Engineer: The target is 3-deoxy-manno-octulosonate cytidylyltransferase from Gammaproteobacteria: MATLAVKIHEAKELFNPNVVKVLTDKDGYVLYFSRSVIPYDRDQFMGLKDMAKATLAEVYLRHVGIYAYRAGFIKKYVQWAPTQLENLEKLEQLRVLWNGERIHVELAKEVPAVGVDTVEDLEKCGRF

The starting antibody Fv, numbered sequentially along each chain, is: VH: EVTLKESGPALVKPTQTLTLTCTFSGFSKLISILLGGWIRQPPGKALEWLANIKVFGTKYYNPSLKNRLTISKDTSKNQVVLTMTNMDPVDTATYYCARGIEDILAVWGQGTMVTVSS VL: DIQMTQSPSSLSASVGDRVTITCLASEDINGALAWYQQKPGKAPKLLIYAADKLQSGVPSRFSGSGSGTDYTLTISSLQPEDFATYYCQQYRKTPWTFGGGTKVEIK

Predicted complex (target, then binder):
């Protein structure tokens, strides 16, 4: 299973709960998705009075909610019970992580809208 | 390129159930599963959101329609289906399907006009 | 439910004019706002998403701005093909709701 992310360059985007943040391991597999800021920049953010003044590390990624997966994955997914994590975050993909399946993140340069380029990006990444 | 087409009856009698099907094309079967949604527009009036179904099947409905709506999808056929019960003349509208990512309705079908009359 | 109040309901302008349409949400929508253009007999077309992001293929004369509850669509130089009705829509919270529309007429 694969999905997309883009780098976050703006503090207002990072602190926006409508923007889903994603963390990956060194191989590009998802560690977690959240509407909260992840990772927390402990020393900077604890004292921050004006969120617009945040300096963003390179690690911050915005999740783009499009997926590619093998035929039959939905049959597996519908067998899994809803989880508290997905219900709190309102992120149905958290059920995938809860049940031990892995999601790979491909990086894009910009947030794509639904269109030919978005589909082609996922297919070109070879995760199908 | 992604295209959407609505299909269903053009005329429905009061109290009947409307079933509309939205068929997606231009994706491989491995990359179906964008947000699917239904919106309607009565003649000369504003747009009204009806229902969504998300990538993994979570469903959302407009509560103003008093549980008259059922949305489902068949990923093997690239289809999203809307069922609306107990049709009334006030439900006369053009019905659109749309899809997108991150709750953004980026691609719309041409729409299908549904008239509800005796 | 989040109510979207769109103004004006209609306007007339000349080719080349700067046109501004406003949309007011009944509560903070955190930039979860889209703008659509609809021509007579046609489906709506997405212009702007996330309050200020231009959809691919949309002319750069269209722009969006705003935050919190107050949002604006601007057409910097109105063209004859911009005769249409424009809708805002919030997607912050279900039910998703549309503004009442703004009909733009070319003089």
């Amino acid at each position: 299973m694969a999905t997309l992310a883009v780098k976050i360059h703006e503090a207002k985007e990072l602190f926006n709960p409508n923007v889903v943040k994603v963390l990956t391991d060194k191989d590009g597999y998802v560690l977690y998705f959240s509407r909260s800021v992840i990772p927390y920049d402990r020393d900077q953010f604890m004292g921050l009075k004006d969120m617009a003044k945040a300096t963003l590390a390179e690690v911050y990624l915005r999740h783009v909610g499009i997926y590619a997966y093998r035929a039959g994955f939905i049959k597996k997914y519908v067998q899994w019970a809803p989880t508290q994590l997905e219900n709190l975050e309102k992120l149905e993909q958290l059920r995938v992580l809860w049940n031990g399946e892995r999601i790979h993140v491909e990086l894009a340069k910009e947030v794509p809208a639904v269109g030919v380029d978005t589909v082609e990006d996922l297919e070109k990444c070879g995760r199908f | 390129e992604v295209t959407l087409k609505e299909s269903g009856p053009a005329l429905v009698k009061p109290t009947q159930t409307l079933t509309l099907t939205c068929t997606f094309s231009g994706f491989s079967k491995l990359i179906s599963i964008l947000l699917g949604g239904w919106i309607r527009q009565p003649p000369g009036k504003a747009l009204e959101w009806l229902a969504n179904i998300k990538v993994f099947g979570t469903k959302y409905y407009n509560p103003s329609l008093k549980n008259r709506l059922t949305i489902s999808k068949d990923t093997s056929k690239n289809q999203v289906v809307l069922t609306m019960t107990n049709m009334d003349p006030v439900d006369t509208a053009t019905y659109y399907c749309a899809r997108g990512i991150e709750d953004i309705l980026a691609v719309w079908g041409q729409g299908t006009m549904v008239t509800v009359s005796s | 439910d989040i109510q979207m109040t769109q103004s004006p309901s209609s306007l007339s302008a000349s080719v080349g004019d700067r046109v501004t349409i406003t949309c007011l949400a009944s509560e903070d929508i955190n930039g979860a706002l889209a703008w659509y253009q609809q021509k007579p007999g046609k489906a709506p077309k997405l212009l702007i998403y996330a309050a200020d992001k231009l959809q691919s293929g949309v002319p750069s004369r269209f722009s969006g701005s705003g935050s919190g509850t107050d949002y604006t669509l601007t057409i910097s130089s109105l063209q004859p093909e911009d005769f249409a009705t424009y809708y805002c829509q919030q997607y912050r919270k279900t039910p998703w709701t549309f503004g009442g529309g703004t009909k733009v007429e070319i003089k």

Analyst: All structures and changes in binding discussed here are predictions, not measurements.

Engineer: The first candidate is heavy F56->Y. The phenylalanine nestles among target M1, Y67, Y69, F73, I74, Y77, E92 and Q93, with a backbone hydrogen bond to E92. What does adding a hydroxyl do?

Analyst: It is predicted to diminish binding sharply, so the start remains the current lead. No reliable pose emerges, but this largely hydrophobic pocket may accommodate the hydroxyl poorly.

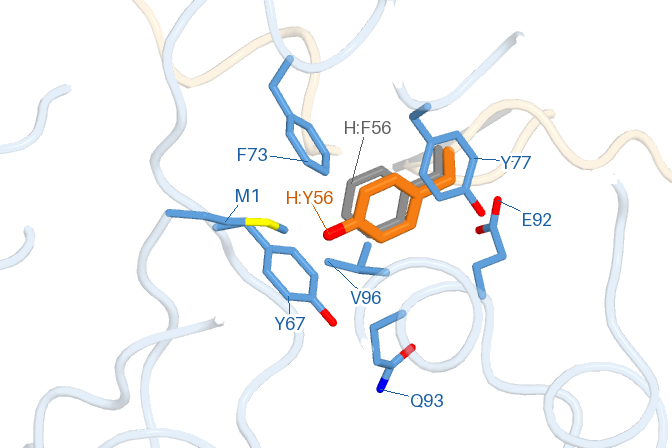
Heavy F56->Y, old side chain gray and new orange, with target residues including Y67, F73, Y77 and E92 in blue. The close-ups each come from a single predicted structure, whose polar contacts are dashed; the text counts only contacts that most of the models share.

Engineer: What about heavy F56->R / light N30->H? The first sits in that pocket, and light N30 hydrogen-bonds through its backbone to target N16 and N18.

Analyst: The pair is predicted to be very harmful and is dropped. The binder cannot be placed with confidence. Burying a charge among aromatic rings is probably costly, though the histidine could contribute.

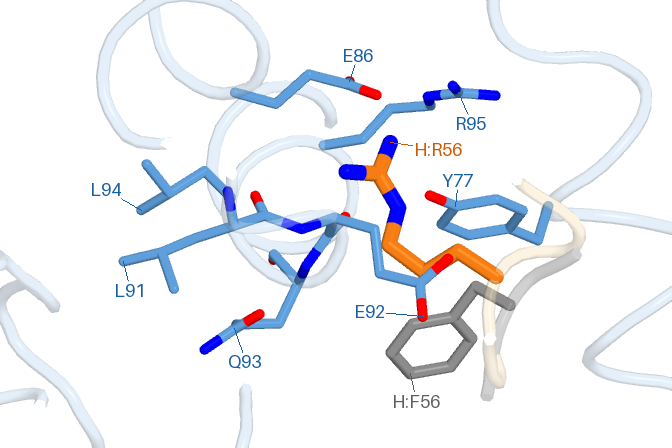
Heavy F56->R, laid onto the earlier pose, with target Y77, E92 and Q93.

Engineer: And light R92->D, in CDR-L3, where the arginine only grazes target N18?

Analyst: That is predicted to boost binding and becomes the current lead. The aspartate hydrogen-bonds to target N18, while heavy F27 loses contact with target V119. A short hydrogen-bond acceptor seems to suit that loop's amide better.

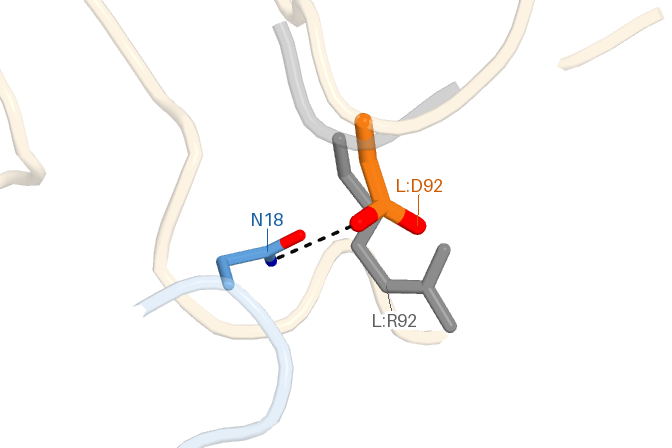
Light R92->D with target N18.

Engineer: Next is heavy F27->S / light N30->D. Heavy F27 now has no stable contact, and the light N30 backbone bonds to target N18.

Analyst: Together they are predicted to be harmful, so neither stays. The serine just brushes target E120, and the aspartate target N16 and N18, although heavy V2 gains packing against target V116. The lost backbone bond may matter, but neither substitution is isolated.

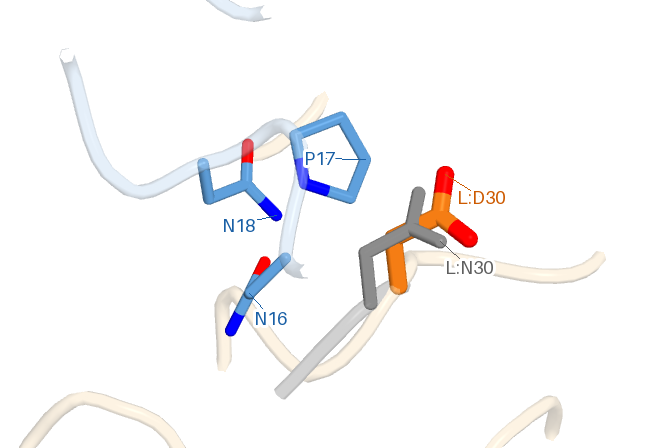
Light N30->D with target N16, P17 and N18.

Engineer: Heavy E102, in CDR-H3, forms a salt bridge with target R62, lies against V64 and G65, and bonds to the G65 backbone. How does heavy E102->D fare?

Analyst: It is predicted to be helpful and joins the current lead. The salt bridge goes, while the target V64 contact and G65 bond remain. Heavy I33 gains packing against target Y69, and heavy I101 against target G65, so the shorter acid may let the loops settle closer.

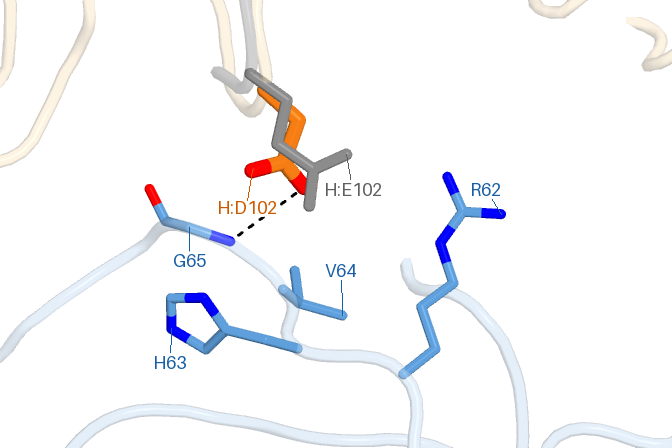
Heavy E102->D with target R62, H63, V64 and G65.

Engineer: What of heavy I33->S? This CDR-H1 isoleucine rests against target I66, Y67 and Y69.

Analyst: It is predicted to be harmless but no gain, so isoleucine stays. Serine touches target Y67 and hydrogen-bonds to its backbone, plausibly offsetting the lost hydrophobic contact.

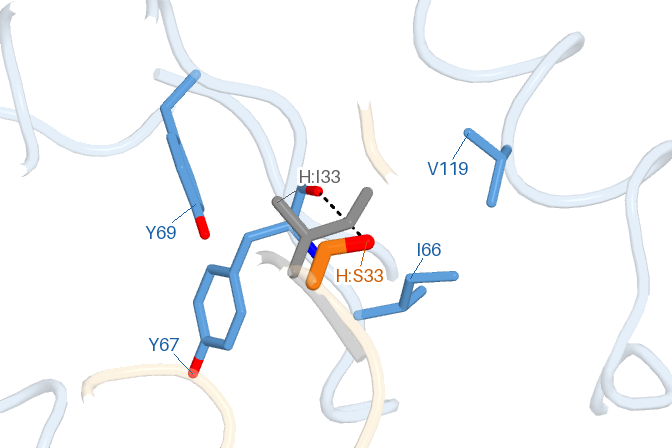
Heavy I33->S with target I66, Y67, Y69 and V119.

Engineer: Then comes heavy K54->N / heavy D102->E. The lysine scarcely reaches target E92, and the aspartate contacts target V64 and G65.

Analyst: This candidate is predicted to diminish binding, and the current lead stands. The asparagine bonds to target E92, and the glutamate regains target R62. Among other shifts, heavy I33 loses target Y69, heavy F56 loses target F73, and the heavy V55 backbone switches from target E92 to Y69. Packing may outweigh the added polar contacts, though the asparagine's share is unknown.

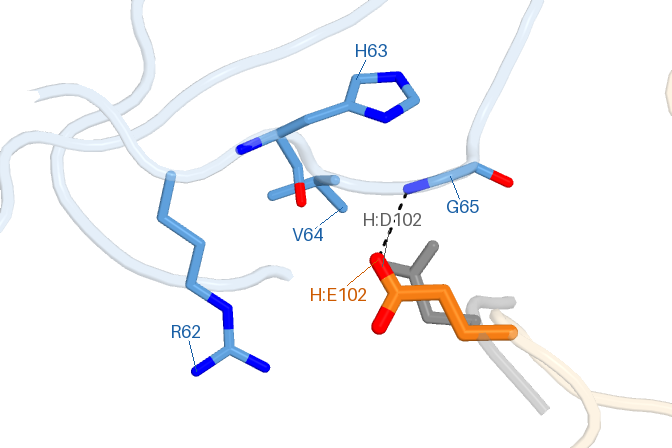
Heavy D102->E with target R62, H63, V64 and G65.

Engineer: How about heavy F56->Y / heavy A106->L? The phenylalanine fills the aromatic pocket, and the alanine touches target V114.

Analyst: They are predicted to be very harmful and are discarded. Leucine keeps the alanine's contact. Tyrosine loses target Y69, F73 and I74, while reaching target V96 and adding backbone hydrogen bonds. Since tyrosine alone fares similarly, it is the likelier cause.

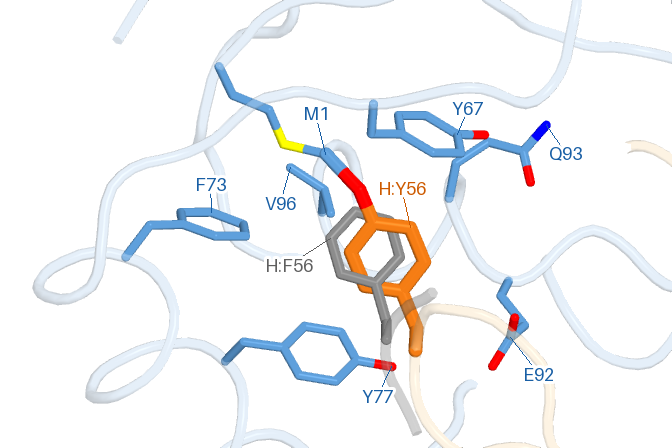
Heavy F56->Y with target Y67, F73, Y77, E92 and V96.

Engineer: And heavy A106->Q / light G31->D? That is the same alanine, plus a CDR-L1 glycine with no lasting contact.

Analyst: The pair is predicted to boost binding, and both enter the current lead. Glutamine still lies against target V114, the aspartate skims target K12 and N16, and light N30 gains a backbone bond to target N18. An acid near the lysine may help, but neither substitution can take sole credit.

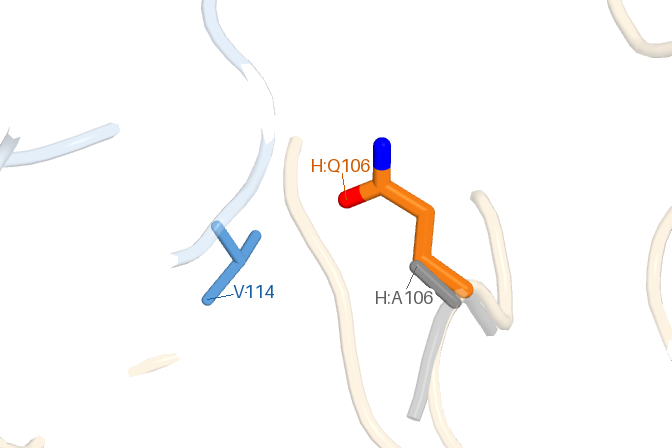
Heavy A106->Q with target V114.

Engineer: Next is light I29->T / light D52->E. The isoleucine grazes target N18, and the aspartate forms a salt bridge with target K12.

Analyst: Predicted binding is essentially unchanged, so neither is kept. Both contacts persist, suggesting either acid can serve. Heavy S32 gains a backbone bond with target Y67 and heavy I33 meets target V114, but light K53 approaches the like-charged target R62, perhaps cancelling those gains.

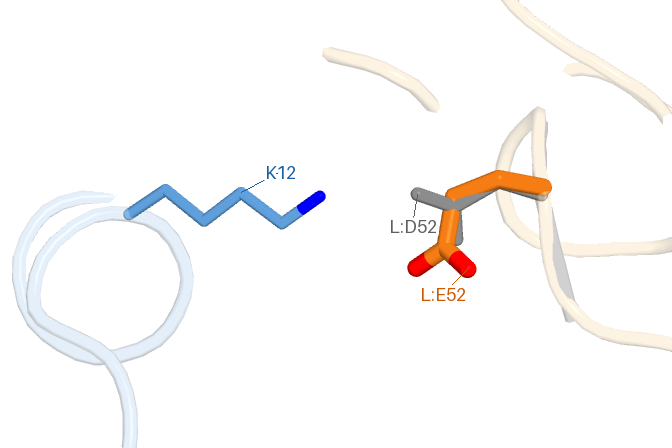
Light D52->E with target K12.

Engineer: What about heavy I101->L / light D92->R? The isoleucine sits against target V64, G65 and V114, and the aspartate bonds to target N18.

Analyst: That is predicted to diminish binding greatly, leaving the current lead in place. Leucine contacts target I66 and V114, leaving V64 and G65, and arginine loses the N18 bond. Reversing the earlier light-chain gain probably explains part, and the altered branching may add to it.

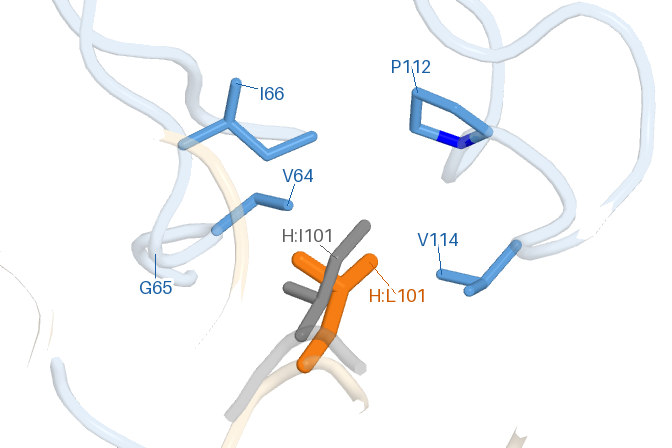
Heavy I101->L with target V64, G65, I66 and V114.

Engineer: Heavy S28 hydrogen-bonds to E123 on a target helix. What does heavy S28->K do?

Analyst: It is predicted to be harmless, without benefit, and serine stays. Lysine finds no steady partner despite the opposite charge, so the original bond probably contributes little.

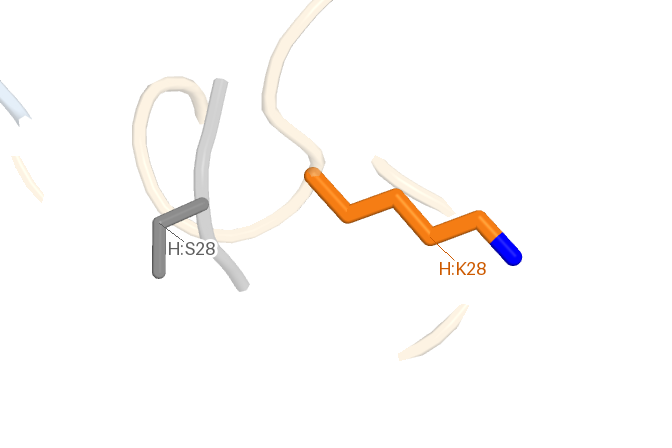
Heavy S28->K, with the old binder laid onto the new pose and no target residue close enough to draw.

Engineer: And heavy I101->Q, again replacing the isoleucine against target V64, G65 and V114?

Analyst: It is predicted to be harmful and is left out. Glutamine trades those contacts for target I66. A polar amide seems a poorer match for the valines.

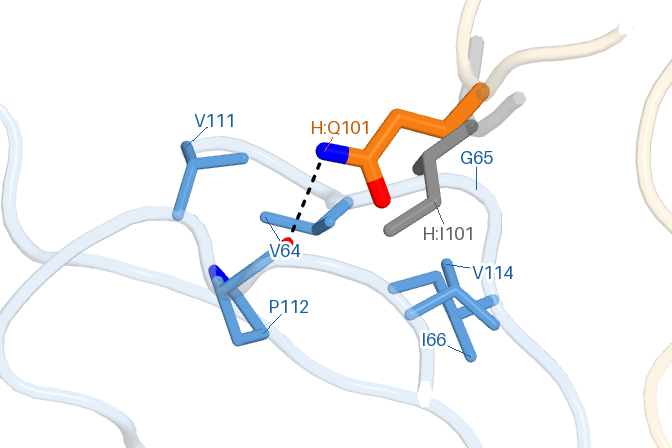
Heavy I101->Q with target V64, G65, I66 and V114.

Engineer: How does heavy I31->N / light D31->G fare? The isoleucine touches target A68, and the aspartate brushes target K12 and N16.

Analyst: The pair is predicted to diminish binding and is not adopted. Neither new residue holds a contact, and light N30 loses its backbone bond to target N18. Either chain's loss could be responsible.

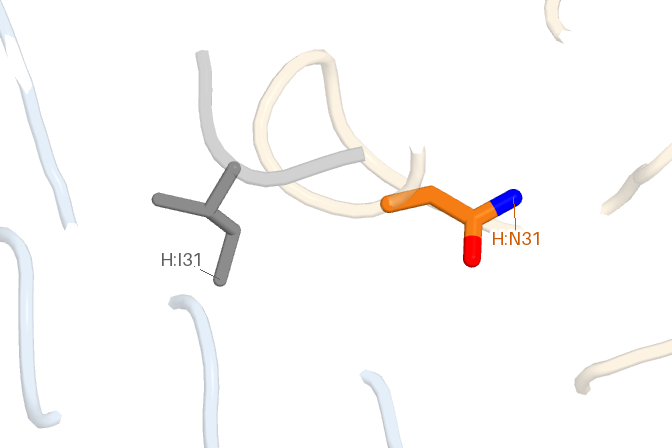
Heavy I31->N, with the old binder laid onto the new pose and no target residue near enough to draw.

Engineer: Which candidate ranks best overall?

Analyst: The one carrying heavy E102->D / heavy A106->Q / light G31->D / light R92->D. It is predicted to bind far better than the start, with a confidently modelled interface: VH: EVTLKESGPALVKPTQTLTLTCTFSGFSKLISILLGGWIRQPPGKALEWLANIKVFGTKYYNPSLKNRLTISKDTSKNQVVLTMTNMDPVDTATYYCARGIDDILQVWGQGTMVTVSS VL: DIQMTQSPSSLSASVGDRVTITCLASEDINDALAWYQQKPGKAPKLLIYAADKLQSGVPSRFSGSGSGTDYTLTISSLQPEDFATYYCQQYDKTPWTFGGGTKVEIK

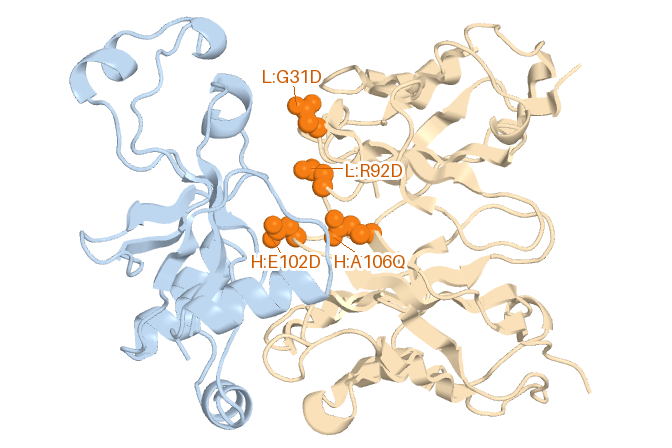
The final complex, target pale blue and binder pale orange, with side chains that differ from the start as orange spheres.

Engineer: So what does this target want from a binder?

Analyst: The predictions favor phenylalanine at heavy 56 in the aromatic pocket, with the surrounding CDR-H2 backbone bonding to target E92. They favor isoleucine at heavy 101 against target V64, G65 and V114, and the shorter acid at heavy 102, even without its salt bridge. On the light chain, they favor aspartate at 92 facing target N18 and accept either acid at 52 beside target K12. Heavy Q106 and light D31 are supported as a pair, while heavy 28 and 33 tolerate the polar replacements tried.

They argue against tyrosine or arginine at heavy 56, glutamine at heavy 101 and arginine at light 92. Less certainly, they also disfavor losing the packing of heavy I31 or the light N30 backbone bond to target N18.